The target was a SAV-6107-like HEPN domain-containing protein from Actinomycetes.

Target sequence: MRRSQTISTPGTIRERVPRASRSEQPALPSPGRLHEAARSLDRAEQALSEARVEPYADRRYVTAHVAALRATAAVLVVRTRPQSMHRQSNAWVLLERVAPELAEWATFFAAGAPKRAAAEAGHVHAVSNRDADDLVRDVEIFLGIVGRLVGFSGSGRGQSR

Starting minibinder sequence: MSSKKERLKRLLERVEDGMDDVRDKIEDIYENNDDPDSKSVKKQIKKAEIKLKSAKKFEEKLKKALDNPESVTEYEFLNLEVIFIYIFRL

Computed backbone of the complex, before any changes:
Amino acid sequence: MRRSQTISTPGTIRERVPRASRSEQPALPSPGRLHEAARSLDRAEQALSEARVEPYADRRYVTAHVAALRATAAVLVVRTRPQSMHRQSNAWVLLERVAPELAEWATFFAAGAPKRAAAEAGHVHAVSNRDADDLVRDVEIFLGIVGRLVGFSGSGRGQSR
Amino acid sequence: MSSKKERLKRLLERVEDGMDDVRDKIEDIYENNDDPDSKSVKKQIKKAEIKLKSAKKFEEKLKKALDNPESVTEYEFLNLEVIFIYIFRL
Repeated sequence: MRRSQTISTPGTIRERVPRASRSEQPALPSPGRLHEAARSLDRAEQALSEARVEPYADRRYVTAHVAALRATAAVLVVRTRPQSMHRQSNAWVLLERVAPELAEWATFFAAGAPKRAAAEAGHVHAVSNRDADDLVRDVEIFLGIVGRLVGFSGSGRGQSR
Repeated sequence: MSSKKERLKRLLERVEDGMDDVRDKIEDIYENNDDPDSKSVKKQIKKAEIKLKSAKKFEEKLKKALDNPESVTEYEFLNLEVIFIYIFRL
């Protein structure tokens, strides 16, 4: 049965900080970039749908992380900026850099890396069903935020349907 | 799907092609401008050189991954593709 702390999970972070509307967006991306961002977001939604029906918690958790990563690619496509040599170690550092309003999301996904890696490595009991289901719900919210961000940047894909 | 080694090799080729395109752009900037010391030319060259430095570091990372391609997970490969997008902005 569900714990009382379910309300205080990382999902609470998204309710506490709906800051996507705070920051200005850079100049509108070209139509080609919008098309590419829409493709990345579609692939993210496909991965999320796969995660929702994945019976194994380890696989569900990893697949939800893949969905978040593909949504981040959509943000990068519309939010690219020239950067110096860059600490380009992973997508979450890049996400925070191009979309500071998503910094808490970037931190959240980065913190999940050890558990995701253990799940990918096949470690027994690396991820509980609760952990996997919580991530699926958090990623669902994240994809909604990204969809609005990309649609607000000149793409109506996730919002005008 | 292709083997992990083939996928890494294809990504490395895209990086090398991207670097060649940037080098060609640098040459075009010099050929299309008669004052290489102008602020505009210096700014364009500096941006291109930053991109080349970033791409070269990423190229080295990919070459190291090719030393043990089977250790690269699907998640890690997608992360590498995100970095590629960032460096080359498509």

All structures and outcomes described here came from computational predictions, not from measurements.

## Variant 1: K47D

The K47D replacement changed a lysine in binder helix 2 that had no consistent contact with the target. There was reason to expect stronger binding than with the starting design, and this variant became the parent. Asp47 made no lasting contact either, so the contacts did not explain the gain.

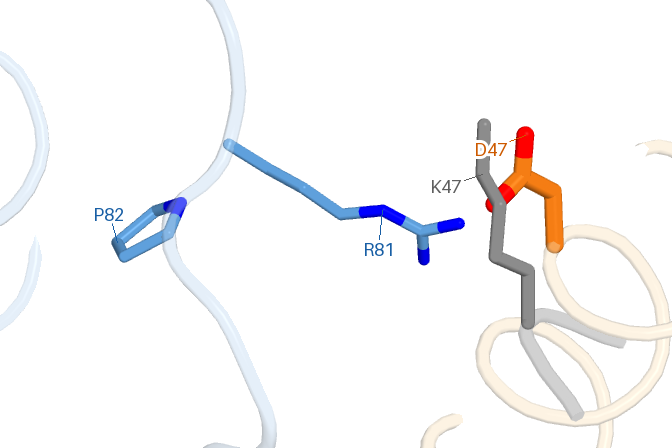
K47D near target Arg81 and Pro82, with the old side chain in gray, the new one in orange and target residues in blue. In every panel, a dashed line is a polar contact in that particular model; the discussion ignores those that don't recur across predictions.

## Variant 2: D47E, L78F, Y86E

D47E accompanied L78F and Y86E in binder helix 3. Leu78 had rested against target Val66, Leu69 and Arg70, and Tyr86 against target Leu76, Met85, Leu94 and Val98. The predicted outcome was a large loss, and the parent was kept. The variant could not be placed reliably on the target. A carboxylate in the hydrophobic site of Tyr86 was a plausible cause, although that replacement was not isolated.

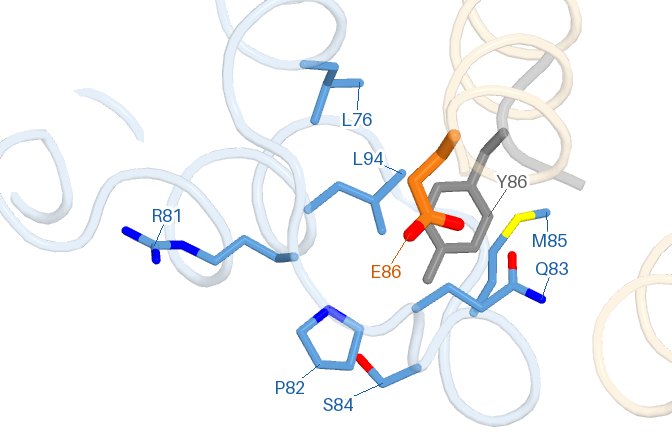
Y86E among target residues including Leu76, Met85 and Leu94.

## Variant 3: N79E

Asn79, in binder helix 3, had touched target Asn90 and hydrogen-bonded to the backbone of target Ala91. The N79E variant was predicted to gain affinity and became the parent. Glu79 kept both interactions and also lay against target Leu69 and Ala91, while binder Tyr75 gained contact with target Val66. The longer side chain probably filled the site better while still reaching the backbone.

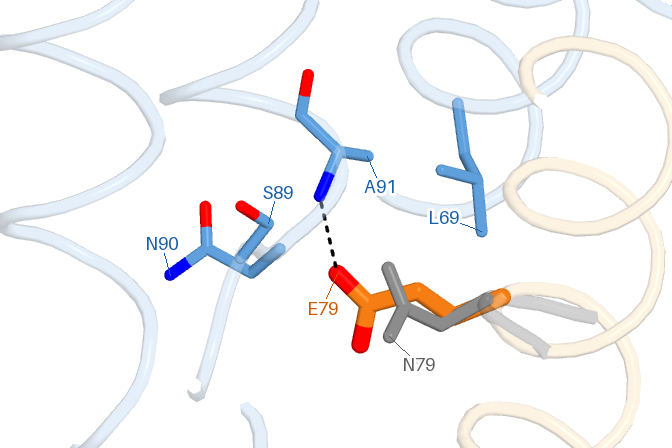
N79E beside target Leu69, Ser89, Asn90 and Ala91.

## Variant 4: L78E, I85V, L90K

In binder helix 3, Leu78 had contacted target Val66, Leu69 and Arg70, and Ile85 target Val77; the terminal Leu90 had grazed target Arg81. Together, L78E, I85V and L90K pushed predicted binding upward and were carried forward.

The binder shifted position. Glu78 formed a salt bridge with target Arg70 and stayed against Val66, Val85 met target Leu76 and Val77, and Lys90 brushed target Arg33 and Thr80. The new charge pair may have helped, but its contribution could not be separated from the rest.

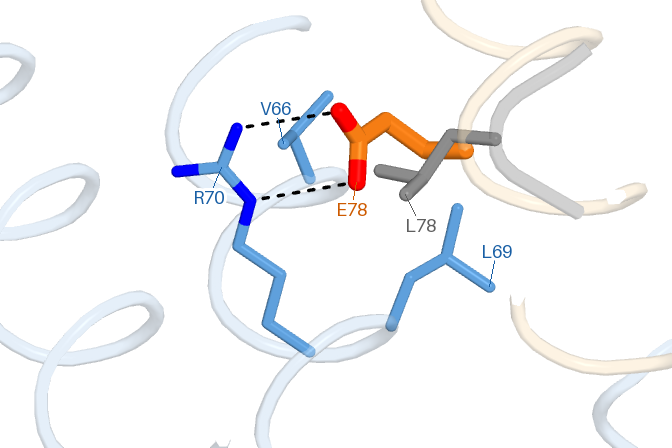
L78E beside target Val66, Leu69 and Arg70.

## Variant 5: K53F, K57N, Y86M

In binder helix 2, Lys53 had touched target Met85, and Lys57 had grazed target Gln88. Binder Tyr86 had contacted target Leu76, Leu94, Arg97 and Val98, with hydrogen bonds to Arg97 and Gln83. Combining K53F, K57N and Y86M gave a looser predicted binder than the parent, which was retained.

In the altered binding position, neither Phe53 nor Asn57 engaged the target, and Met86 lay against target Leu76, Val77 and Thr80. Binder Glu79 lost its hold on target Asn90 and Ala91, which may have contributed to the decline.

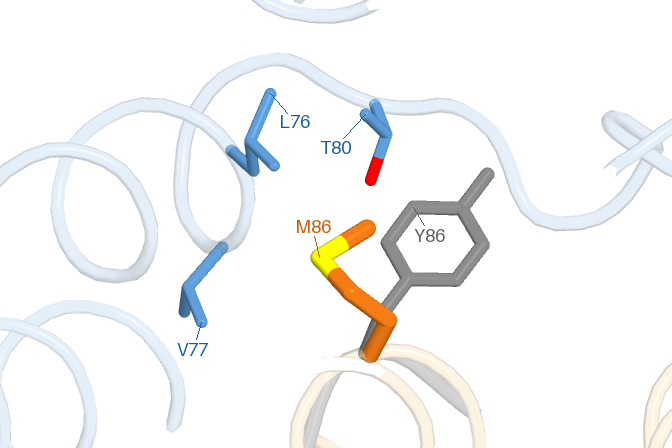
Y86M near target Leu76, Val77 and Thr80, with the parent superimposed on the variant's pose.

## Variant 6: S54N, K57I, K61L

Along binder helix 2, Ser54 had made a backbone hydrogen bond to target Gln88, Lys57 had grazed the same residue, and Lys61 had lacked a regular partner. S54N, K57I and K61L together were expected to strengthen binding, and the variant became the parent.

Asn54 hydrogen-bonded to the backbone of target Gln83 and Met85 and contacted Ser84 and Met85. Ile57 lay against target Met85 and Arg87, and Leu61 just reached Arg87. Binder Asp47 and Ile50 also met target Pro82. The replacements probably seated helix 2 more closely along this target loop, though none was tested alone.

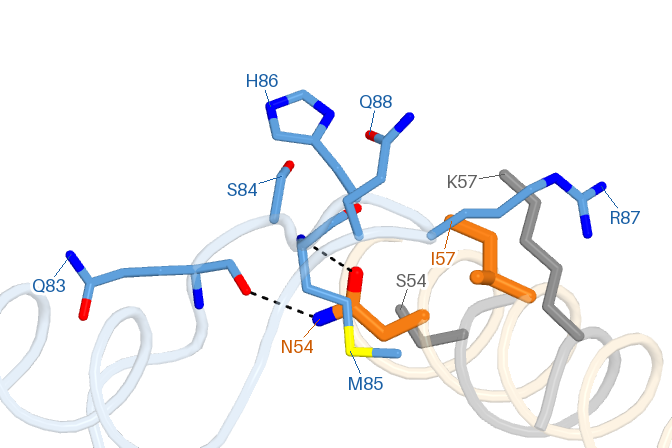
S54N and K57I along the target loop from Gln83 to Gln88.

## Variant 7: I83L

Ile83, in binder helix 3, had rested against target Met85. Relative to the parent, the computed outcome for I83L was a loss, and it was discarded. Leu83 only skimmed target Ser89 and Leu94, and contacts of binder Glu79 with target Ala91 and binder Tyr86 with target Val98 disappeared. Both side chains being hydrophobic, the difference probably lay in isoleucine's branching close to the backbone.

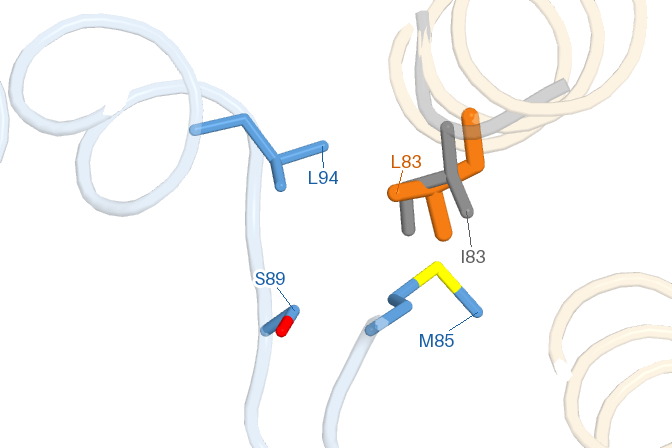
I83L near target Met85, Ser89 and Leu94.

## Variant 8: I87L

One helical turn further along the binder, Ile87 had also contacted target Met85. The I87L variant was predicted to lose affinity and was not retained. Leu87 touched Met85 only lightly, binder Tyr86 lost contact with it, and binder Arg89 approached the like charge of target Arg33. Isoleucine's shape again appeared to fit the methionine better than leucine's.

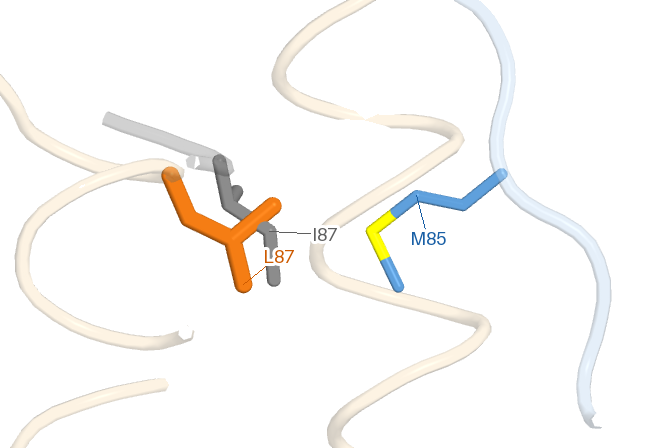
I87L beside target Met85.

## Variant 9: M1G, S40E, F58L

Binder Met1, at the N-terminus, and Ser40, in helix 2, had made no persistent target contact; Phe58, also in helix 2, had grazed target Met85. M1G, S40E and F58L together pushed modelled binding downward, leaving the parent in place. Leu58 still grazed Met85, binder Tyr75 gained a hydrogen bond to target Trp92, and binder Arg89 left target Leu76. These changes offered no clear explanation.

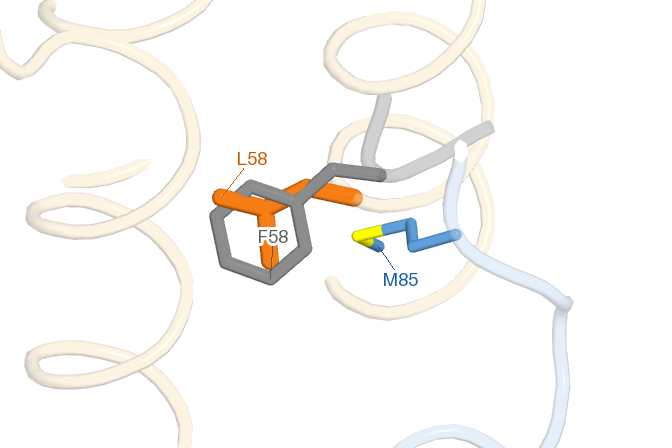
F58L near target Met85.

## Variant 10: S40E

S40E was next evaluated alone, at its helix 2 position away from the target. The resulting binder was predicted to be about as tight as the parent, which was kept. Glu40 remained outside the interface, suggesting that the preceding loss had involved F58L, M1G or both.

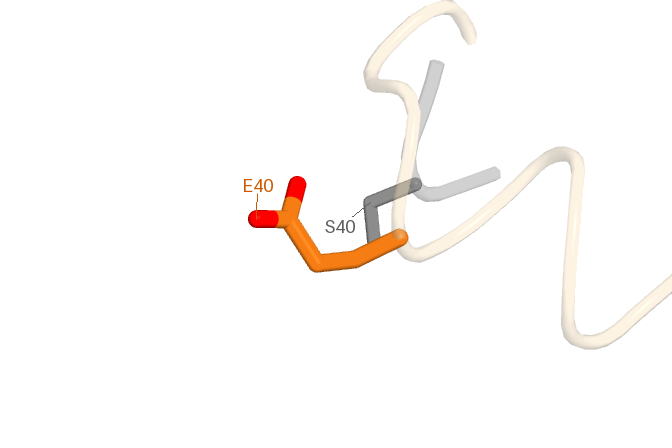
S40E, with no target residue close enough to be drawn.

## Variant 11: K51R, Y75E, V85I

Lys51, in binder helix 2, had contacted target Pro82. In helix 3, Tyr75 had lain against target His65, Leu69 and Arg116, with a backbone hydrogen bond to Glu120, and Val85 had lightly touched target Glu36, Ala73, Leu76 and Val77. There was reason to expect far weaker binding with K51R, Y75E and V85I, and the parent was retained. No dependable bound structure emerged. Removal of the aromatic ring was a likely cause, but this variant alone could not establish that.

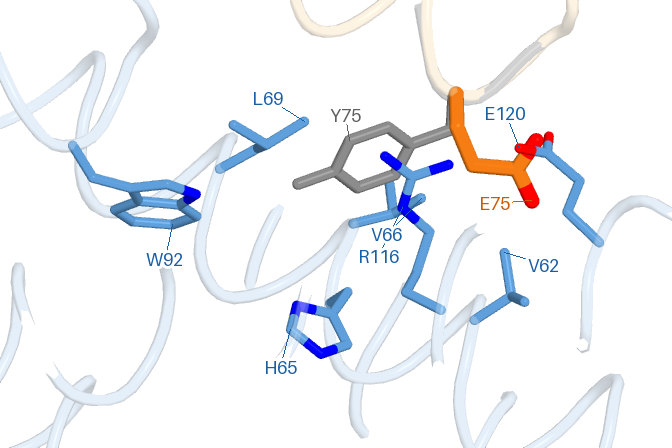
Y75E near target His65, Leu69, Trp92 and Arg116, with the variant superimposed on the parent's pose.

## Variant 12: I87T

I87T replaced a helix 3 isoleucine that had rested against target Met85. The predicted outcome was essentially no change, and the parent was kept. Thr87 made only slight contact with Met85. Threonine shares isoleucine's branching at the beta carbon, which may explain why it was tolerated where leucine was not.

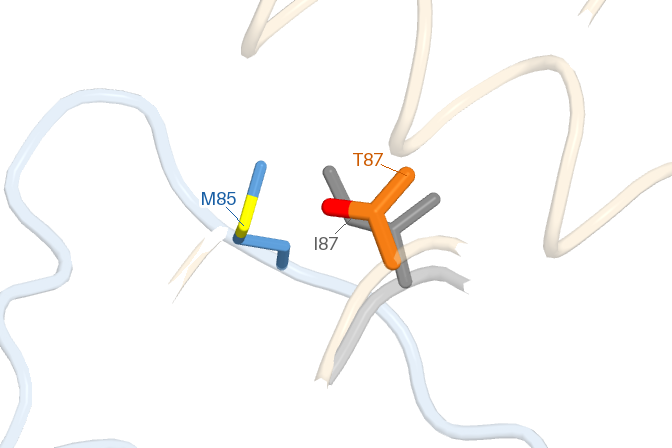
I87T beside target Met85.

## Variant 13: E74L

Glu74, at the start of binder helix 3, had made marginal contact with target Glu120. The E74L variant was predicted to keep roughly the parent's affinity and was not adopted. Leu74 formed a backbone hydrogen bond to Glu120. Such a bond needs no particular side chain, and the side chain here probably contributed little.

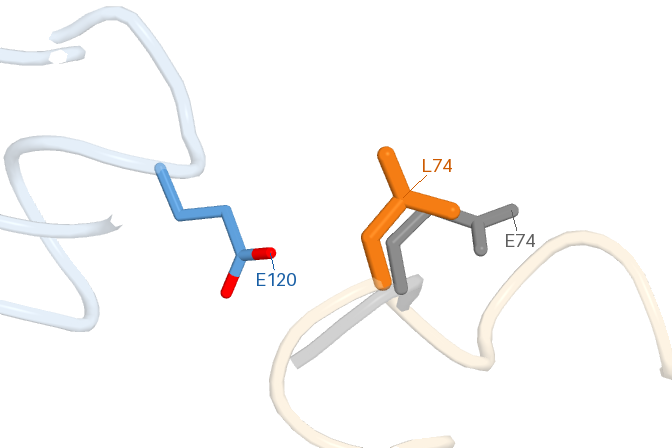
E74L beside target Glu120.

## Variant 14: E79D

Binder Glu79 had contacted target Leu69, Asn90 and Ala91 and hydrogen-bonded to the Ala91 backbone. E79D pushed predicted binding sharply downward and was discarded. The modelled complex was too uncertain for contacts to be assigned. Aspartate kept the charge but was a methylene shorter, so its carboxylate probably could not reach the target backbone without disturbing the surrounding fit.

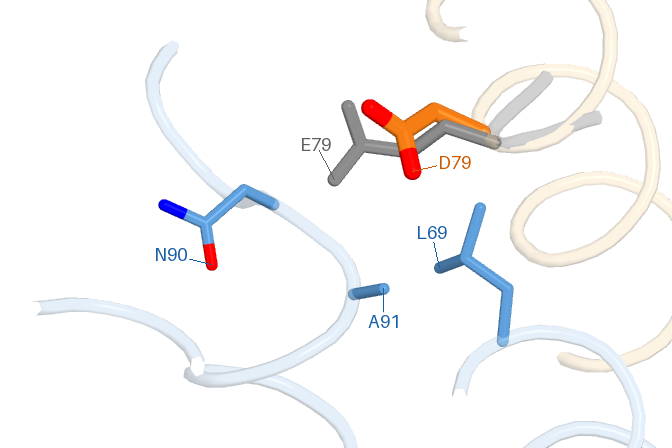
E79D near target Leu69, Asn90 and Ala91, with the variant superimposed on the parent's pose.

## Variant 15: E79Y

E79Y placed an aromatic ring where the same glutamate had met target Leu69, Asn90 and Ala91. The result was a much looser predicted binder, and the parent was retained. Tyr79 contacted target Asn90 and Ala91 and hydrogen-bonded to the Ser89 and Ala91 backbone. However, the binder moved, separating its Tyr86 from target Val98 and costing its Arg89 interactions with target Leu76 and Arg79. The bulky ring seemed to be accommodated at the expense of contacts elsewhere.

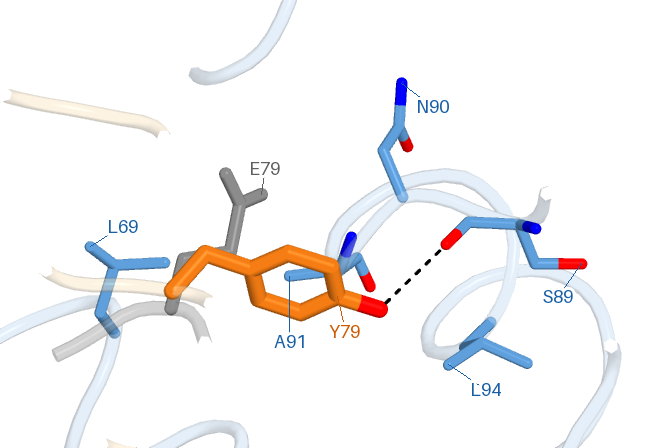
E79Y among target Leu69, Ser89, Asn90, Ala91 and Leu94.

## Variant 16: Y75E

Y75E alone replaced the binder tyrosine that had lain against target His65, Leu69 and Arg116. Binding was expected to be far weaker, and the parent was kept. No reliable binding arrangement was found. This replacement was therefore sufficient for a large loss like that of variant 11. Despite the nearby target Arg116, a negative charge apparently could not substitute for the ring's broad surface.

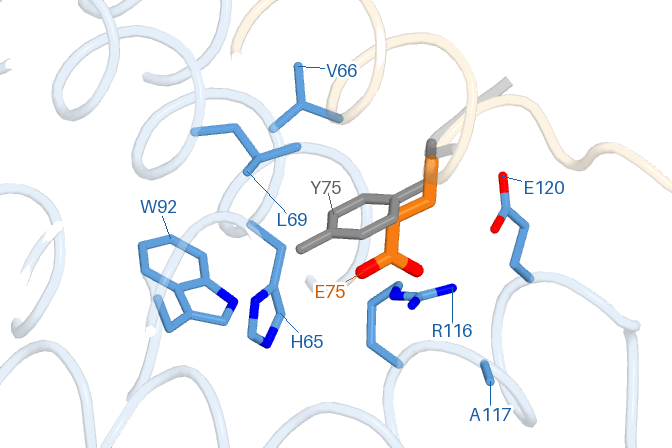
Y75E near target His65, Leu69, Arg116 and Glu120, with the variant overlaid on the parent's pose.

## Final design and target preferences

The best design was variant 6, which carried K47D, S54N, K57I, K61L, L78E, N79E, I85V and L90K. Its interface was modelled with confidence, and its predicted binding was far better than that of the starting design.

Final sequence: MSSKKERLKRLLERVEDGMDDVRDKIEDIYENNDDPDSKSVKKQIKDAEIKLKNAKIFEELLKKALDNPESVTEYEFEELEVIFVYIFRK

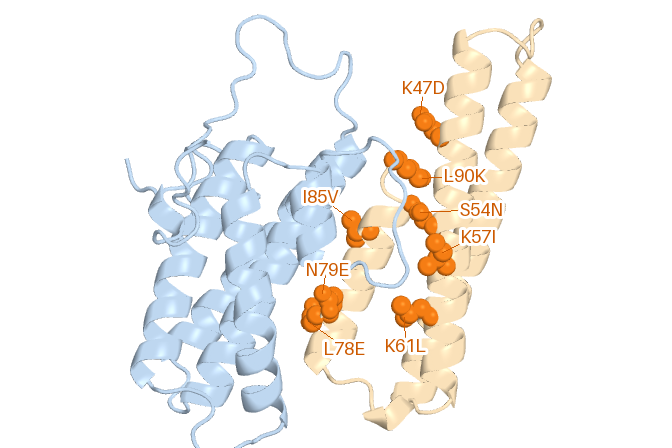
The final complex, with the target in pale blue, the binder in pale orange and side chains that differ from the start as orange spheres.

The predictions favored an interface built on binder helix 3. The clearest preferences were tyrosine at position 75, against target His65, Leu69 and Arg116, and glutamate at 79, long enough to reach the backbone of target Ala91. Beta-branched side chains were favored beside target Met85: isoleucine at 83, and isoleucine or threonine at 87. Binder Tyr86 covered target Leu76, Leu94 and Val98 and also appeared important, although it was replaced only in combinations. Binder Thr73, Val82 and Arg89 supplied further contacts but were never varied.

Other favored features arrived in groups, so their individual value was less certain. These included an acidic residue at binder position 78, paired with target Arg70, and a helix 2 face matched to the target loop from Pro82 to Arg87, with asparagine at 54 bonding to its backbone and isoleucine at 57 providing nonpolar contact.

The predictions argued against glutamate at binder position 75, the shorter aspartate or bulkier tyrosine at 79, leucine at 83 or 87 and, more tentatively, loss of the ring at 86. At positions 79, 83 and 87, preserving charge or hydrophobicity was not enough to maintain predicted binding; side-chain length and branching also had to suit the target.